# A nanobody at a tryptophan site on a lipocalin-like protein

A tryptophan sits beside a phenylalanine on a helix of the target, a lipocalin-like domain-containing protein from Hanstruepera. Near this aromatic pair lie several loops and strands bearing both charged and nonpolar side chains. All structures and binding outcomes described here are computed, and none has been checked by experiment.

Target sequence: MKVLLSLFFTFVVISAYSQNIAIEGTYEFKLATSNAVIEDILILNADGTFTFHEYDKHEGGVPPERNTFGKGKWKLENQIVTFLVSESDIVEKYTLDFNNSKARFIVKSPRDKSDKVVPTSLKFFKSDVFWIVKRNFIKK

Starting nanobody: QVQLQESGGGLVQPGGSLRLSCAASGDIFGLKQIGWYRQSPGKQRELVATIESGVIGGHVYSVKGRFTISRENAKNAWYLQMNSLKPEDTGVYYCHARDFLLQSSWGQGTQVTVSS

The two are predicted to dock like this:
């Protein structure tokens, strides 16, 4: 009885740890049209912080190239990432306020034995930064 | 595409004030960027001020706190308050919007002339 309970406790800890490692990292979204380019980089750090960088280039724009930045904290619950941005996060070049933005964490289930390819990604579905909604950020 | 129309330009003496208005044909809340550009005689069009979706506050370029940009979502409008005007502020002022696909919309322009 005691040995079985010890094994259960160890298994739960390992599973939780593996889940957290799988989500951290660098995620990208790219869009190109005949006269415009958008390149977004979203980084989720192990310490619960995030950074965001959008580069955009528009032919005939003034300025033709722009860089926009955001940062804050993230948390994962039930495959949903919630972004948290406080007043102290809006500083210097970090002007984007992603507070209460939400993205779905998409990953191939470890129990899915098929040959189906499911890229690890974050897909935004709620934000006051309206242009981020429906963007799917693919993990590098 | 949203259609834009400026108003509020005119002739003003140095030190005076003007408020430019931009009226949009549709909902401006979802636009990625709104703003104002100006073009002085013989110069290229330059960025004056913007408000970006998701960014707290407006950003004003090159005029060192004399101009303020604001928006009024309920009226589908945004404004450029210009204070302490100088002769070098003379030019044609254009309102501008950029959608989430980075496509631009421009107004026709309103003349601002600052002279004695």

Numbering is sequential along each chain and follows no antibody scheme. Initially, the binder's CDR1 and CDR3 pack against target F130 and W131, CDR2 follows the target's T95–D97 loop, and binder K32 and E52 form salt bridges with target E54 and R66, respectively. Each design modifies the current lead, the best binder so far.

## The aromatic helix and its neighbours

Q33E/I56V makes the modelled interaction much stronger and becomes the current lead. In CDR1, Q33 only grazes target R66, whereas glutamate forms a salt bridge with it. In CDR2, the smaller valine trades packing on target D97 for packing on I90 and a backbone hydrogen bond with T95. Charge pairing and a closer loop fit may both contribute.

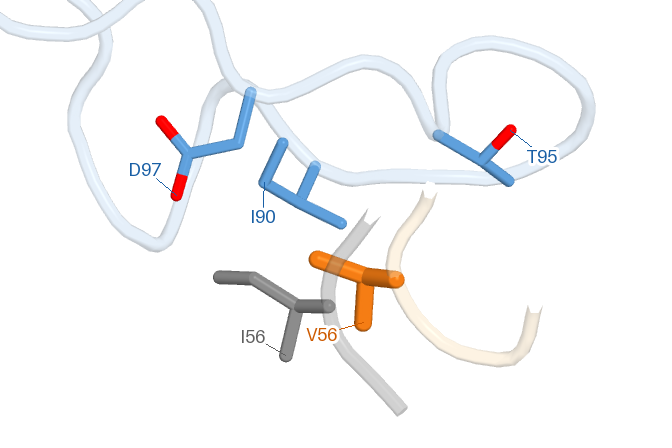
I56V beside target I90, T95 and D97, with the old side chain gray, the new one orange and target residues blue. Throughout, dashed lines are the polar contacts of just the one model drawn; the text goes by what most predictions agree on, which may be fewer bonds.

With S53I/R98Y, the modelled interaction strengthens, and both substitutions are carried forward. I53 keeps the backbone hydrogen bond to target W131 and adds nonpolar packing on F130. In CDR3, Y98 gives up a hydrogen bond to target H58 but still packs there, and it removes a positive charge near target R66, probably easing repulsion.

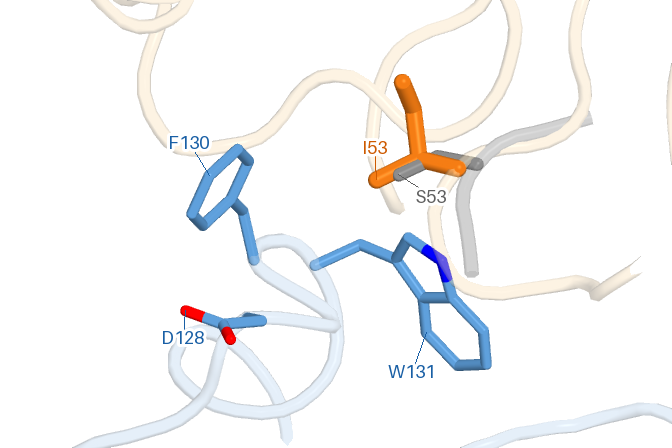
S53I with target D128, F130 and W131.

G30S/I53T/F100P leaves the modelled interaction much weaker. The smaller, more polar T53 still meets target W131 but loses F130, while binder positions 27 and 100 both lose contact with target K134. Poorer coverage of the aromatic pair is one plausible cause.

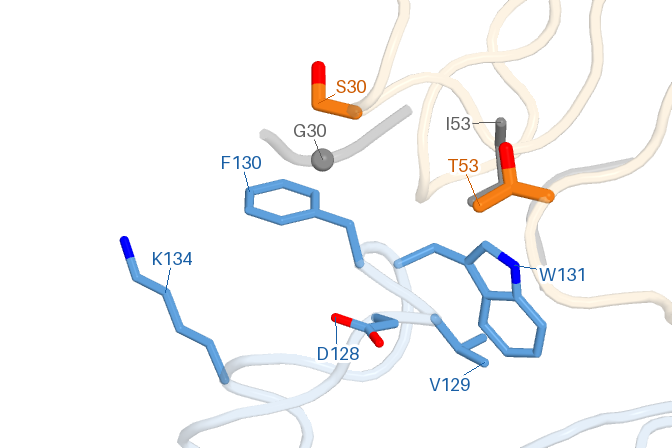
I53T and G30S near target F130, W131 and K134.

For G30I/L31I/E52Y, predicted binding falls sharply. Neither new CDR1 isoleucine gains a firm contact. Y52 packs on target R66 and T68 in place of a salt bridge, and contacts with target K134 disappear. Tyrosine may be too bulky here, though its effect is not isolated.

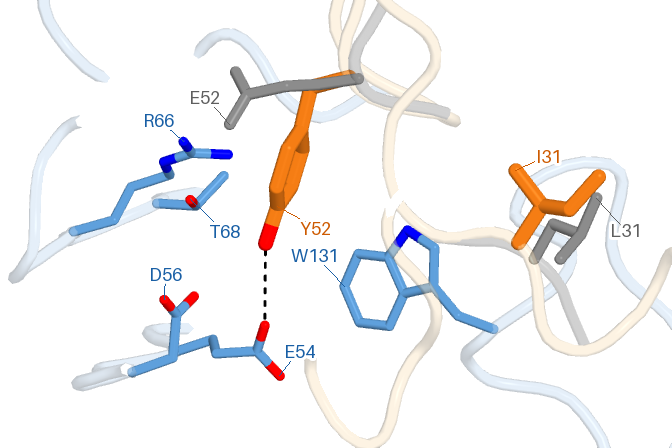
E52Y and L31I with target R66, T68 and W131.

Pairing I53T with Q103G greatly weakens the modelled interaction. The pose shifts, and G103 in CDR3 gains a backbone hydrogen bond to target H58 where glutamine had no stable contact. However, T53 again loses target F130, and binder F100 loses target K134 and R135. These losses appear to outweigh the gain.

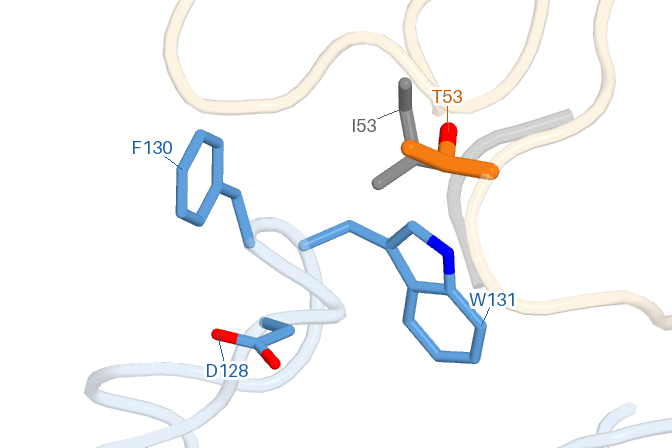
I53T beside target D128, F130 and W131.

The modelled interaction is much weaker with G30K/V55L/Y98F. L55 extends its packing from target T95 to L96, but K30 finds no steady partner. Lacking the hydroxyl, F98 leaves target H58 and merely brushes G60, which suggests that tyrosine's polar tip helps position the ring.

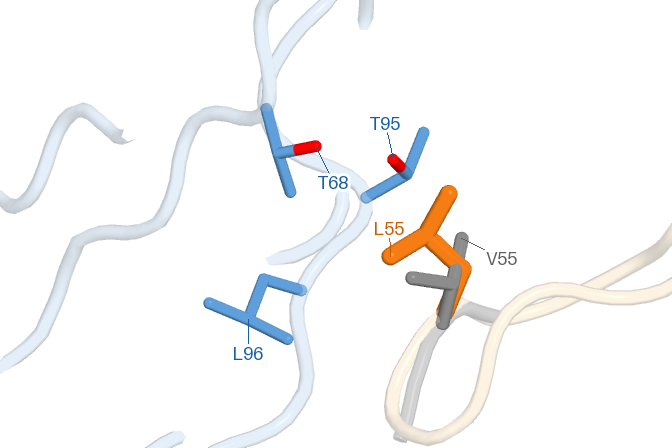
V55L with target T68, T95 and L96.

G30S/Q103G weakens the modelled interaction. Serine, like glycine before it, hardly reaches target W131. The pose shifts and G103 again bonds to target H58, but binder I53 comes off target F130 and binder D27 loses its salt bridge to target K134. Gains along the strands may thus come at the helix's expense.

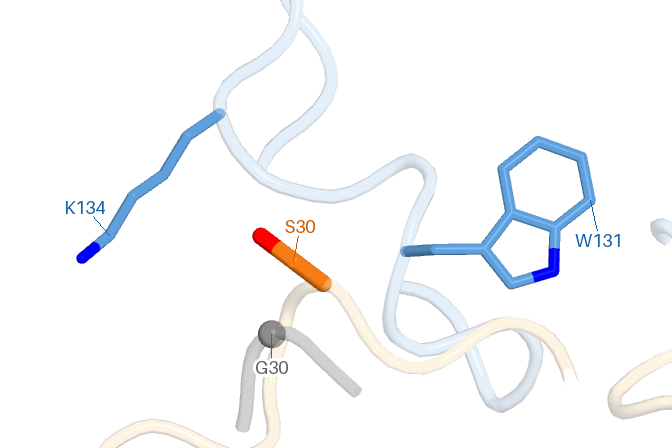
G30S near target W131 and K134.

G30R/F100P also lowers predicted binding. R30 makes only glancing contacts, and proline packs on target I38 and D56, away from phenylalanine's partners W131, K134 and R135. Binder Y98 moves from target H58 to R66. The new packing apparently fails to repay what is lost.

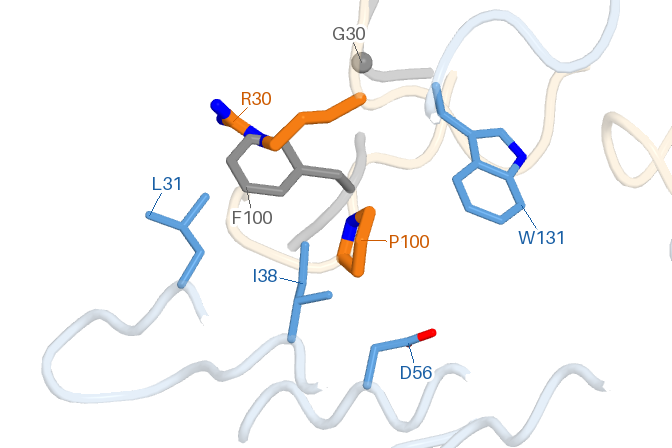
F100P and G30R with target L31, I38, D56 and W131, the old binder laid onto the new pose.

## CDR1 between helix and strands

F29Y/K32L gives a much weaker modelled interaction, with no reliable pose from which to read new contacts. In the current lead, F29 only skims the aromatic pair, whereas K32 pairs with target E54 and packs on W131. Leucine cannot supply that charge, making it the likelier cause.

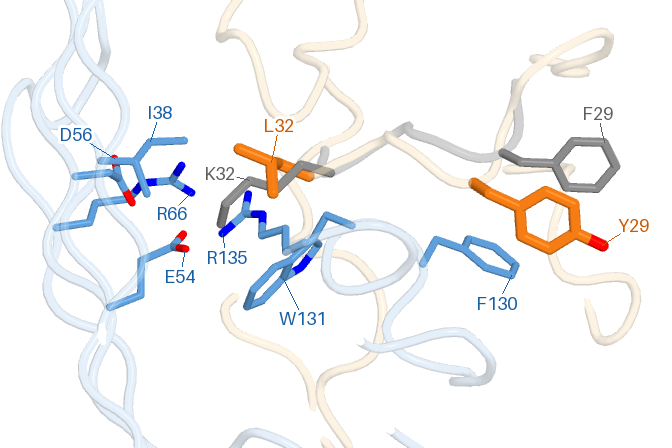
K32L and F29Y with target E54, D56, R66, F130 and W131.

After G30M/L31Y, the modelled interaction is essentially unchanged, and the current lead stays. Both positions touch the target only lightly before and after. Since larger side chains fit here, the earlier losses are unlikely to reflect a strict need for glycine at position 30.

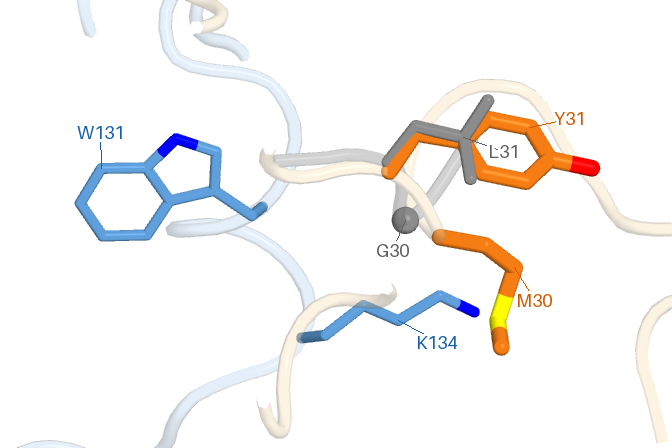
G30M and L31Y near target W131 and K134.

F29R/L102Y holds predicted binding about level and is not carried forward. R29 packs on target F130, which F29 only skimmed. Y102 retains leucine's packing on target A36, I38, D56 and H58 and adds hydrogen bonds to N35, D56 and R66. The contacts do not explain why no gain follows.

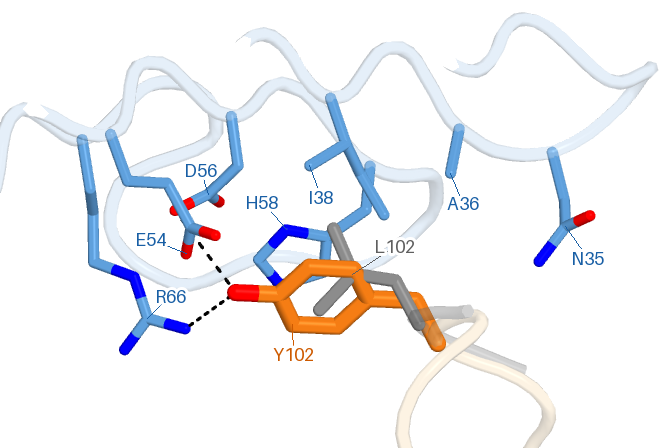
L102Y among target N35, A36, I38, D56, H58 and R66.

## The strand face and flanking loops

E52S/F100P/Q103G strengthens the modelled interaction and becomes the current lead. S52 gives up the salt bridge to target R66, P100 moves from target W131 to I38 and D56, and G103 bonds through its backbone to target H58. In the shifted pose, binder K32 reaches target T68 and framework Y37 packs on target V62.

Both CDR3 substitutions appeared separately in designs that fared worse, so context matters: rigid proline and flexible glycine may together reshape the loop, with the small serine allowing room. The salt bridges made by binder E52 and D27 both prove dispensable in this pose.

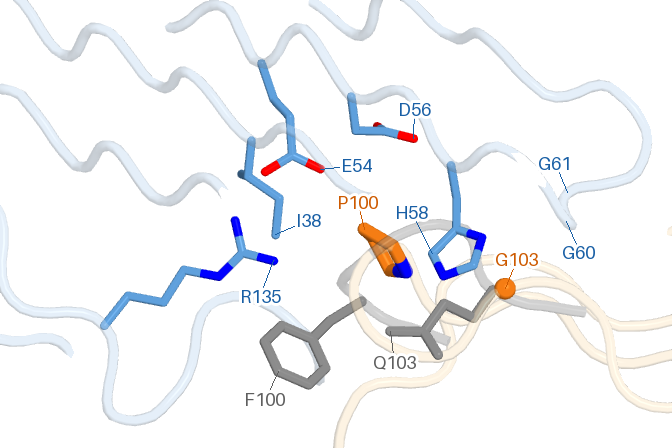
F100P and Q103G with target I38, D56 and H58, the old binder laid onto the new pose.

With G54V/D99E, the modelled interaction becomes much weaker. V54 loses glycine's backbone hydrogen bond with target D97, and neighbouring binder residues lose target F130, W131 and I90. E99 forfeits only a faint contact with target H58, so disruption of CDR2 by the branched valine is the more plausible explanation.

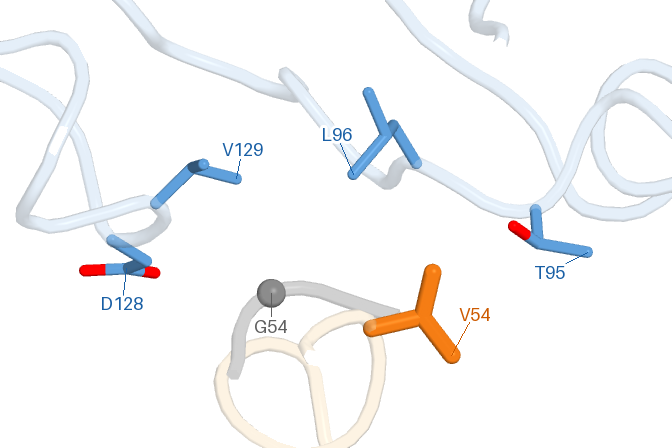
G54V beside target T95, L96, D128 and V129.

Predicted binding drops steeply with L31F/L101V. Binder position 31 remains marginal against target W131. L101 packs on the target's L31 and I38 and makes a backbone hydrogen bond to H58, whereas valine just grazes target L31, probably for lack of reach. Binder I53 also loses target F130.

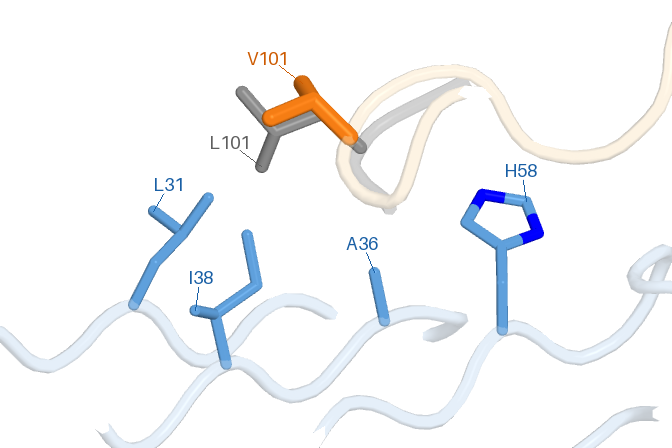
L101V with target L31, A36, I38 and H58.

Y98F/L101H/S104F makes the modelled interaction far weaker. F98 keeps target H58 but loses the hydrogen bond to D56 and packing on G61 and R66. H101 retains only target L31. F104 packs on target H58 and G61 but lacks serine's hydrogen bonds to the G60 and V62 backbone. Ring packing seems a poor replacement for these polar contacts.

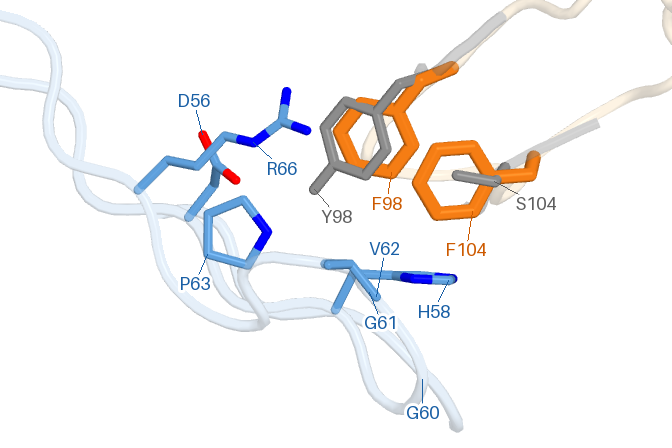
Y98F and S104F with target D56, H58, G60, G61, V62 and R66.

G54F/V56Y/Y98E greatly weakens the modelled interaction, and no dependable pose emerges. The old contacts suggest why: bulky rings replace small residues whose backbones bond to target D97 and T95, and a negative charge replaces the tyrosine bonded to acidic target D56.

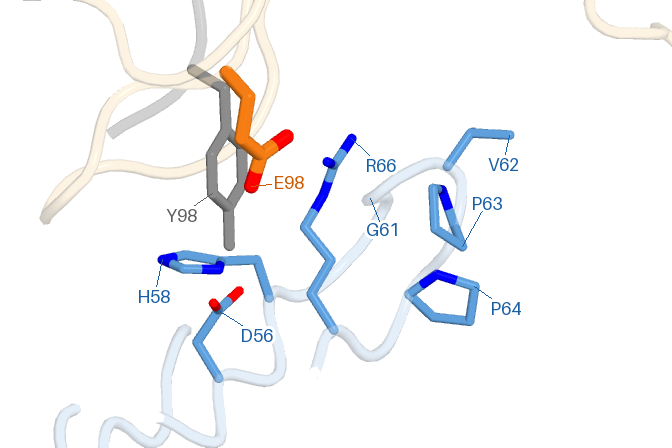
Y98E with target D56, H58, G61 and R66.

## The interface as a whole

The best design overall carries Q33E/E52S/S53I/I56V/R98Y/F100P/Q103G. Its interface is confidently predicted, and its modelled interaction is much stronger than that of the starting nanobody.

Final sequence: QVQLQESGGGLVQPGGSLRLSCAASGDIFGLKEIGWYRQSPGKQRELVATISIGVVGGHVYSVKGRFTISRENAKNAWYLQMNSLKPEDTGVYYCHAYDPLLGSSWGQGTQVTVSS

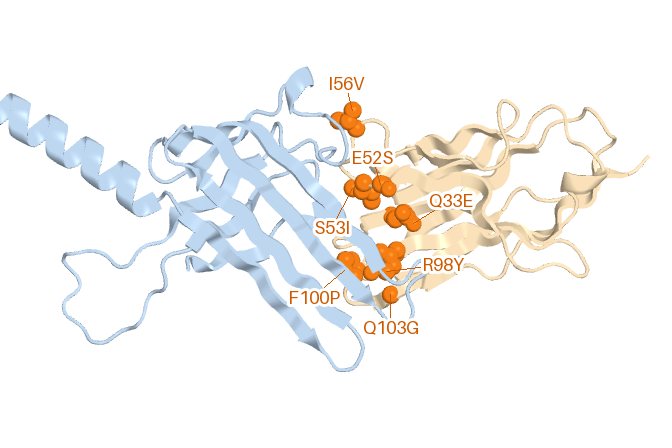
The final complex, with the target pale blue, the binder pale orange and side chains that differ from the start as orange spheres.

The predictions favor complementary charges in CDR1: lysine at 32 for target E54 and D56, and glutamate at 33 for target R66. In CDR2, they favor nonpolar isoleucine at 53 against target F130 and W131, with glycine at 54 and compact valine at 56 pairing backbones with the target's T95–D97 loop.

In CDR3, the preferred set is tyrosine at 98 to bond with target D56, leucine at 101 to reach target L31 and I38, and small, polar serine at 104 against the target's G60–V62 loop. Binder P100 and G103 are favored in combination, alongside S52.

Because the substitutions come in groups, these individual preferences are inferences. On that footing, the predictions argue against removing the charge at binder position 32 or the hydroxyl at 98, placing threonine at 53, shortening 101, or adding bulk at 52, 54 or 104.